Shaping a nanobody against a bacterial nucleotidyltransferase domain protein

The target is a bacterial polymerase beta nucleotidyltransferase domain-containing protein: MDVDVQTEKKMKDQIIQIATQYHLQVIYAFGSRAKDALDLIEGRIECLTSTSSDLDIGVKPERPLTVEEKVEIAIFFEDLFNVPRVDVVVIPEAPIFLALEIVTGEILYKQDATYEAEYQLYIMRRAAELIPYERVKQEMILGL

The starting binder is a nanobody: EVQLVESGGGLVQAGGSLRLSCVASGIDFYRNFMAWYRQPPGNERDWVATIYGDQTDYADSVKGRFTVSRDNAKNTLYLQMNSLEPEDTATYYCWDVKNMIWGQGTLVTVSS

Predicted complex (target, then binder):
């Protein structure tokens, strides 16, 4: 059966509700399942396929989340997407190259379009500036 | 296999222009974070410019003089360098974040 408009609206409304509850400014899907997650929310597919890959979600909160809040958000997305496991990454807490992977993924929610664009550019600039230092640091640690 | 090949470097007088190319194979160019870096003689590799989708960003030292662009049909990244200064002398590299690879570099020498 095709996904109807009412199911699509319900999923989008649930994402807005969780973002409001936890003060999330932007939500991304990233990794191998990112496109499928967006397609489900947009009503282009009916369900996610069963795969060995976890669903990866990145969030930018207004302020730090507690461990309990991170777990609650993960459970919400597991239920929403009907998948057994979601990994939630809080972008400000992530290593810079993981943060870059997240912000170049699929946008599931943005509180403000200008803020999201500026945040993406901020992460991209930080990552670009740090790439040469990260390579040199790893070579020094490994004795290369 | 993913490969990056830079070209277009050479000797140019101050105030001149060059266009560098980076031809990529084995990648989806549009949804990939690509960047230009440069390594001046005896110095570390410095960020120059980035491109992702339609968004671009530049180091302050090159903003207004350099333009990054791409041709997705040709899988080619470009760096247009105008108003070149001797301080722009370096080996220029392109970088593909998704595959974590560098090209071999292309040397630009700007004479005074």
């Amino acid at each position: 059966m095709d996904v109807d408009v009412q199911t699509e609206k319900k999923m989008k409304d649930q994402i807005i509700q969780i973002a409001t509850q936890y003060h999330l400014q932007v939500i991304y899907a990233f990794g191998s399942r990112a496109k499928d997650a967006l397609d489900l929310i947009e009503g282009r597919i009916e369900c996610l396929t069963s795969t060995s890959s976890d669903l990866d979600i990145g969030v930018k909160p207004e302020r730090p989340l507690t461990v309990e809040e991170k777990v609650e958000i993960a459970i919400f997305f597991e239920d929403l997407f009907n998948v057994p496991r979601v990994d939630v990454v809080v972008i400000p807490e992530a290593p810079i190259f993981l943060a870059l992977e997240i912000v170049t993924g699929e946008i599931l929610y943005k509180q403000d379009a200008t803020y999201e664009a500026e945040y993406q550019l901020y992460i991209m600039r930080r990552a670009a500036e740090l790439i040469p230092y990260e390579r040199v640091k790893q070579e020094m640690i490994l004795g290369l | 296999e993913v490969q990056l090949v830079e070209s277009g470097g050479g000797l140019v007088q101050a105030g001149g222009s060059l266009r560098l190319s980076c031809v990529a194979s084995g990648i989806d160019f549009y949804r990939n974070f690509m960047a230009w870096y440069r390594q001046p003689p005896g110095n570390e590799r410095d960020w120059v410019a980035t491109i992702y989708g339609d968004q671009t960003d530049y180091a302050d030292s090159v903003k207004g003089r350099f333009t990054v662009s791409r041709d997705n049909a040709k899988n080619t990244l470009y760096l247009q360098m105008n108003s070149l200064e001797p301080e722009d002398t370096a080996t220029y590299y392109c970088w593909d974040v998704k595959n974590m690879i560098w090209g071999q570099g292309t040397l630009v020498t700007v004479s005074s």

The site is mostly helical, taking in target L100 and T104 and the stretch from E116 to V136, where nonpolar side chains lie among charged ones. The nanobody meets it with both its CDR loops and its framework. Numbering runs sequentially along each chain and follows no antibody scheme.

All structures, and all judgments of whether binding rises, falls or holds, come from computation rather than measurement. Every replacement is in the binder, and each mutant is compared with the baseline, the best design up to that point.

1. What does Y52L+D57E+V97F do? In CDR2, Y52 hydrogen-bonds to the backbone of target T104 and packs against T104, Q120 and M124, while D57 forms a salt bridge with target R125. In CDR3, V97 touches target L100. Prediction: The mutant binds more weakly. It has no reliable pose, and the loss cannot be assigned to any one replacement.

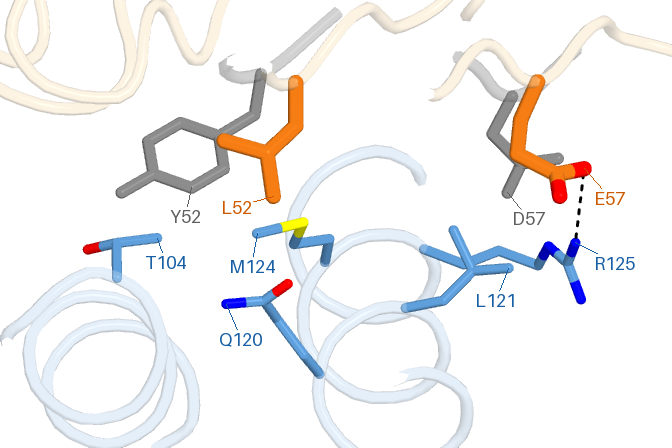
Y52L and D57E near target T104, Q120, M124 and R125, with old side chains in gray, new ones in orange and target residues in blue. Each close-up shows one of several predicted models, with close polar atoms joined by dashes; some don't hold up in repeat predictions, and the text doesn't count them.

2. Binder Q55, in CDR2, rests against target L121. How does Q55F fare beside that leucine? Prediction: The effect is negative, and the binder's placement becomes uncertain. A rigid nonpolar ring may be a poor match for a spot that also includes the polar target Q120.

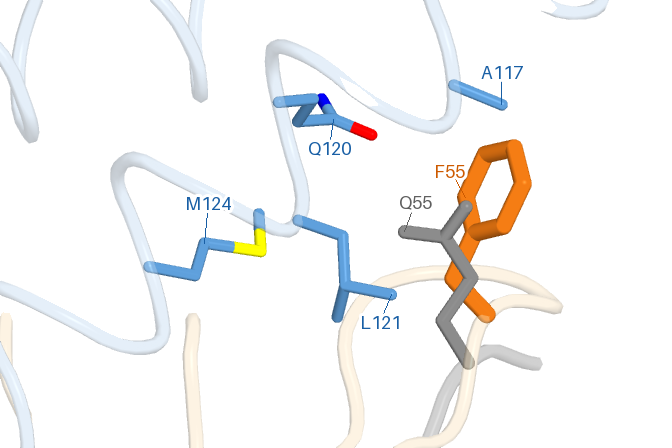
Q55F beside target A117, Q120, L121 and M124.

3. What follows from D57G+Y58M+V97A? D57 pairs with target R125, its CDR2 neighbor Y58 only grazes that arginine, and V97 touches target L100. Prediction: The combination destabilizes the complex, leaving no trustworthy pose. Losing a charge and trimming a nonpolar contact could both contribute.

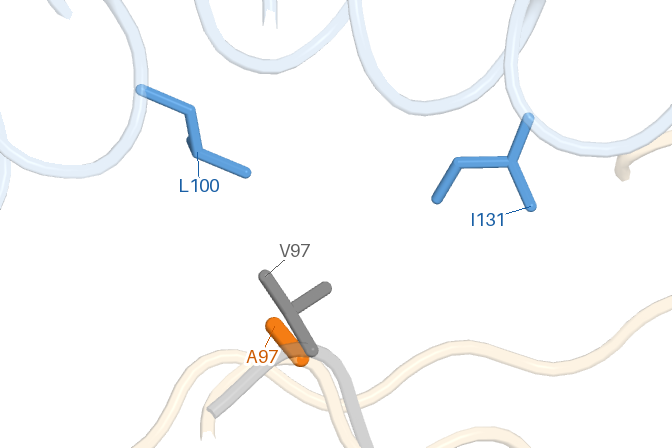
V97A, laid onto the baseline pose, near target L100 and I131.

4. And D57G alone, at the aspartate that pairs with target R125? Prediction: Binding is far weaker, with no dependable pose. Glycine removes the carboxylate and makes the backbone more flexible, so the salt bridge, the local shape or both probably matter.

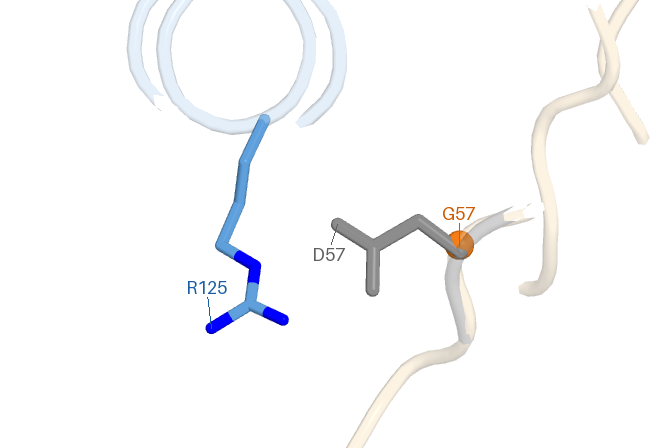
D57G, laid onto the baseline pose, opposite target R125.

5. How does the complex respond to R31S+F33L+Y58K? In CDR1, R31 forms a salt bridge with target E106, and F33 packs against target L100 and M124. Y58 brushes target R125. Prediction: The effect is strongly negative, and no convincing pose emerges. The lost acid-base pair or a lysine near target R125 might be responsible, but neither is tested separately.

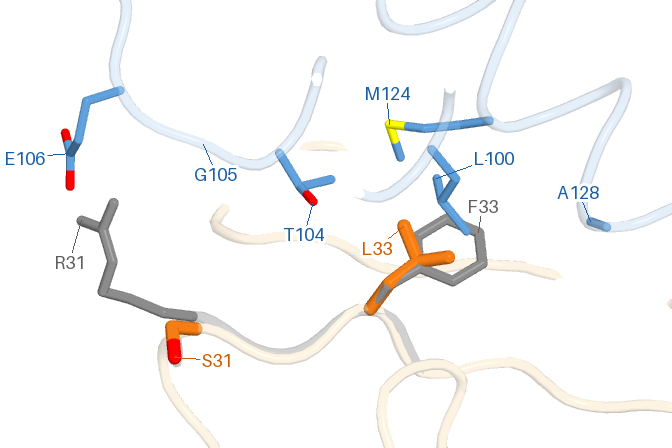
F33L and R31S, laid onto the baseline pose, near target L100, E106 and M124.

6. What happens with Q55R, which puts a long, positive side chain where glutamine meets target L121? Prediction: The mutant binds more tightly. R55 forms a salt bridge with target E116, packs against A117 and Q120, and hydrogen-bonds to Q120. Arginine seems to offer the reach and polar tip that phenylalanine lacks. Q55R enters the baseline.

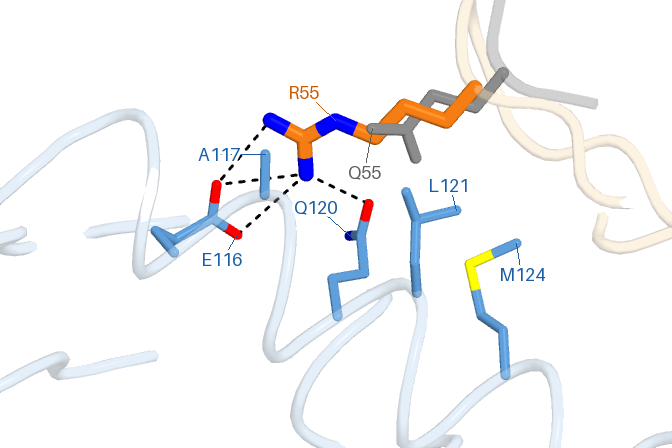
Q55R among target E116, A117, Q120 and L121.

7. Where does Y52P+R55N+D57G lead? These CDR2 residues contact target T104, Q120 and M124 through Y52, target E116, A117 and Q120 through R55, and target R125 through D57. Prediction: The complex is greatly destabilized and cannot be placed with confidence. Both CDR2 salt bridges lose their binder partner, and proline may distort the loop. D57G is already very costly alone in mutant 4, so the share of the other two is unknown.

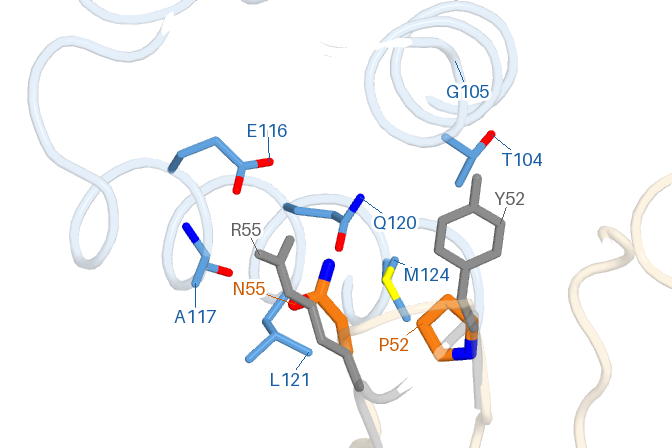
R55N and Y52P, laid onto the baseline pose, near target T104, E116, Q120 and M124.

8. What about Y52S, which swaps the ring lying against target T104, Q120 and M124 for a small polar side chain? Prediction: Binding is about the same. S52 keeps only the contact with target M124, which suggests that the ring and its hydrogen bond to the T104 backbone are dispensable. The baseline retains Y52.

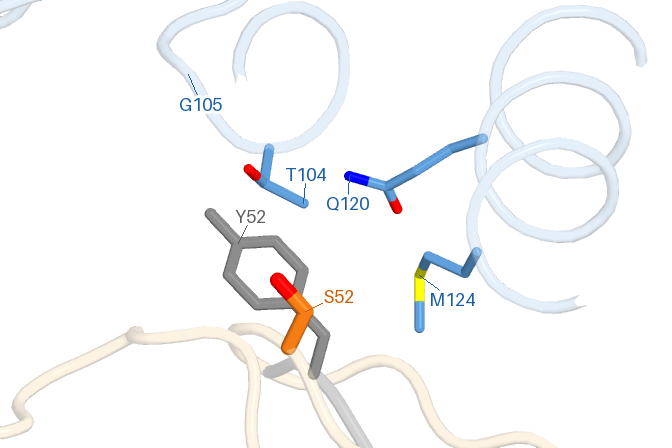
Y52S near target T104, Q120 and M124.

9. Binder T50, in CDR2, makes only glancing contact with target M124 and A128. What does the longer side chain of T50Q bring? Prediction: The effect is negative, although Q50 now packs against target M124. The contacts do not explain the loss, but a polar amide may be awkward to bury beside these nonpolar residues.

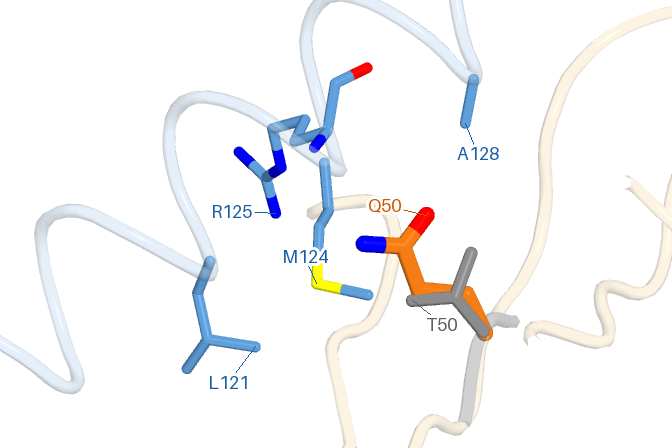
T50Q near target L121, M124, R125 and A128.

10. How does Y52V, with a branched nonpolar side chain, compare with the tyrosine that meets target T104, Q120 and M124? Prediction: The mutant binds more weakly. V52 touches only target M124, and the pose shifts. Binder F33 leaves target L100 for V103 and T104, and binder T50 settles against target M124. Binder Y37 loses target I131, and binder R55 loses its packing against target Q120. Since serine is tolerated, the likely cause is valine's shape and the rearrangement rather than the missing ring.

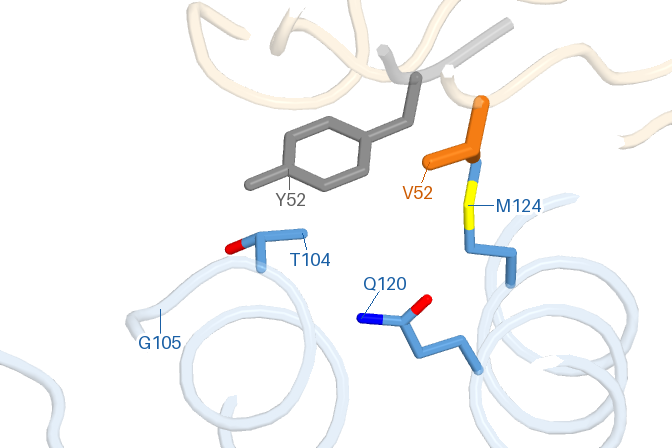
Y52V near target T104, Q120 and M124.

11. In the current baseline, V97 only just reaches target L100 and I131. What is the effect of V97F by itself? Prediction: It stabilizes the complex. F97 packs against target L100, A128 and I131, apparently filling nonpolar space that valine leaves open. Binder K63 also no longer sits close to the like-charged target R125. V97F is carried forward, and its result here suggests that the other replacements account for the loss in mutant 1.

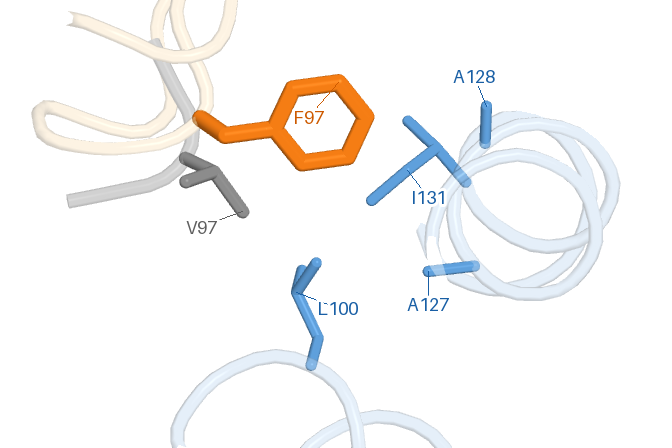
V97F among target L100, A127, A128 and I131.

12. Binder G53, in CDR2, has no lasting contact with the target. What does G53K do there? Prediction: The effect is neutral. The lysine finds no steady partner either, so its charge presumably has little to act on. The baseline stays as it is.

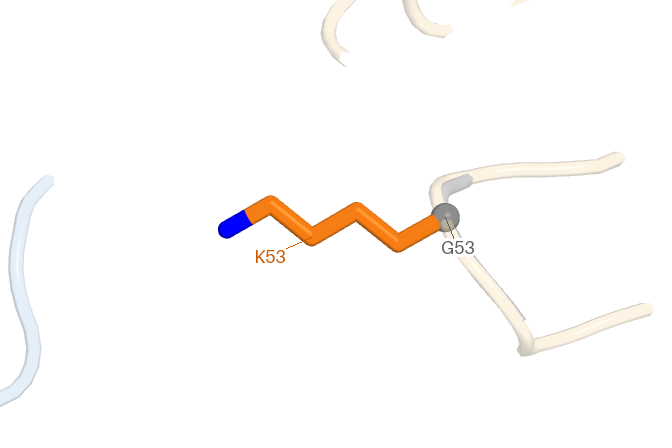
G53K, with no target residue close enough to draw.

13. What comes of F29L+F33L in CDR1? F29 has no steady target contact, while F33 lies against target L100 and M124. Prediction: The mutant binds more tightly. L33 keeps both contacts, L29 makes none, and binder F97 gains a contact with target A127. A smaller residue at 33 may let F97 settle in, though the two replacements share the credit. F33L also appears in the weaker mutant 5, with different partners and before V97F. Both replacements join the baseline.

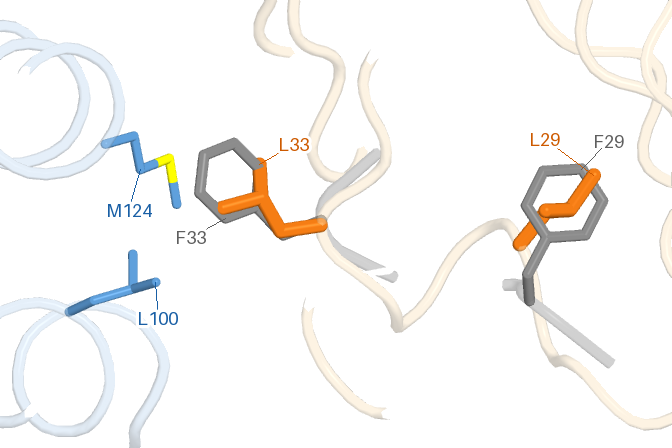
F33L and F29L, shown with target L100 and M124.

14. Does Y30S matter, at a CDR1 tyrosine that makes no persistent contact with the target? Prediction: Binding is essentially unchanged. S30 makes none either, so the ring probably contributes little to the interface. The baseline keeps Y30.

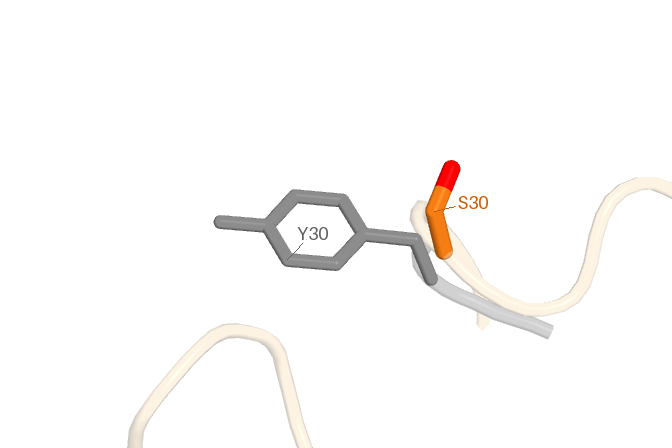
Y30S, with no target residue near enough to show.

15. Binder N32, also in CDR1, likewise lacks a regular target partner. How does N32S fare? Prediction: The complex is about as stable as before. Serine gains no contact, and exchanging small polar residues here seems to disturb little. N32 stays.

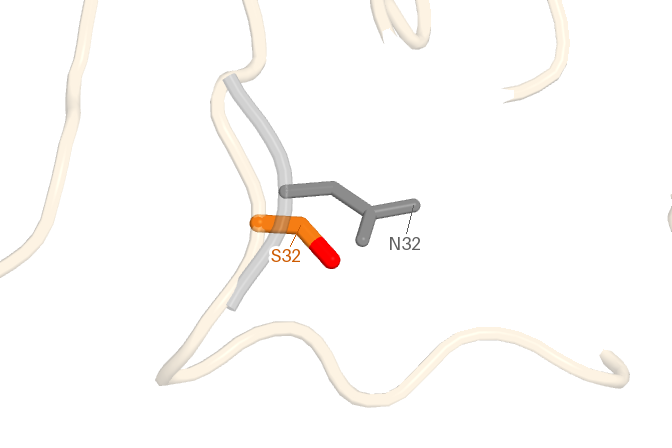
N32S, with no target residue within drawing range.

16. What does G53K+W95Y+N99S do? In CDR3, W95 packs against target I131, while N99, like G53 in CDR2, has no steady target contact. Prediction: The effect is positive. Y95 still meets target I131, and K53 and S99 engage nothing consistently. In the framework, binder R45 gains packing against target R135, and binder W47 loses its contact with target E129. The smaller ring may let the surfaces adjust, but the contacts do not settle the cause, and only G53K, neutral earlier, has been tried alone. All three are carried forward.

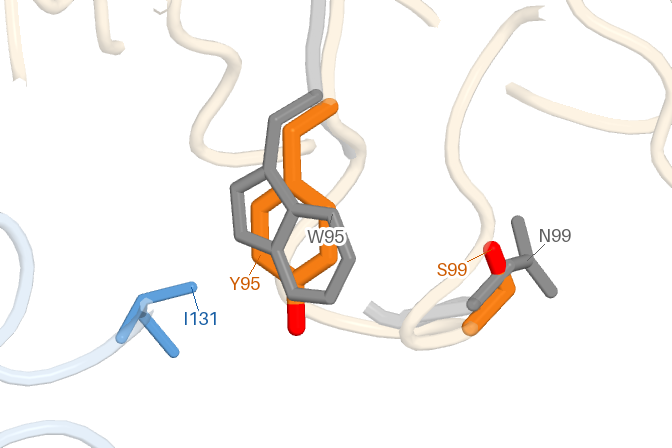
W95Y and N99S, shown with target I131.

17. Binder Y58 now makes a backbone hydrogen bond with target R125. What happens with Y58V? Prediction: Binding is roughly preserved. V58 keeps that bond, which probably needs no particular side chain at 58. Binder W47 regains target E129, while binder F97 loses target A127. The baseline retains Y58.

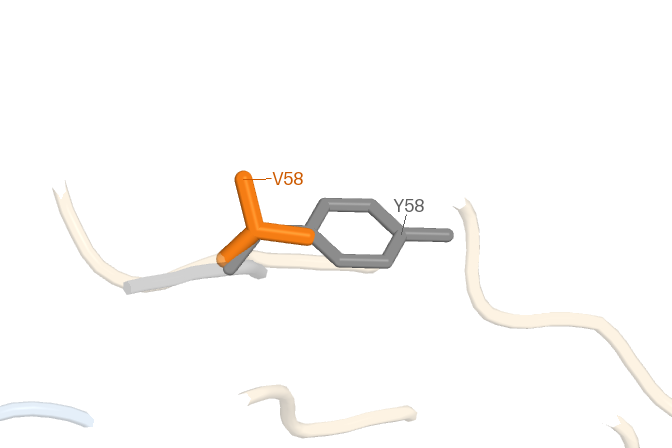
Y58V, with no target residue drawn.

The best design overall is mutant 16, which carries F29L+F33L+G53K+Q55R+W95Y+V97F+N99S. It has a confidently modelled interface and is predicted to bind far more tightly than the start.

Its sequence is: EVQLVESGGGLVQAGGSLRLSCVASGIDLYRNLMAWYRQPPGNERDWVATIYKDRTDYADSVKGRFTVSRDNAKNTLYLQMNSLEPEDTATYYCYDFKSMIWGQGTLVTVSS

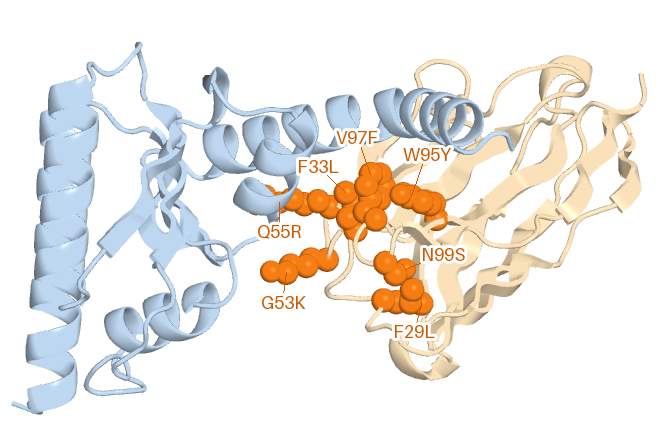
The final complex, with the target in pale blue, the binder in pale orange and the side chains that differ from the start as orange spheres.

What, then, does this target want? The predictions favor nonpolar packing flanked by matched charges. Binder F97 supplies a large ring against target L100, A127, A128 and I131, and leucine at binder 33 covers target L100 and M124. The aromatic binder residues Y37, Y95 and W102 gather around target I131, and binder W47 lies against target R125 and A128, although the framework positions are never varied. In CDR2, the predictions favor a long, positive side chain at 55 for target E116 and Q120, and aspartate at 57 for target R125. Of the retained replacements, only Q55R and V97F show a predicted gain on their own.

Binder positions 30, 32, 53 and 58 tolerate the single replacements tried, and 52 accepts tyrosine or serine. The predictions argue against valine at 52, glutamine at 50, phenylalanine at 55 and, most strongly among single replacements, glycine at 57.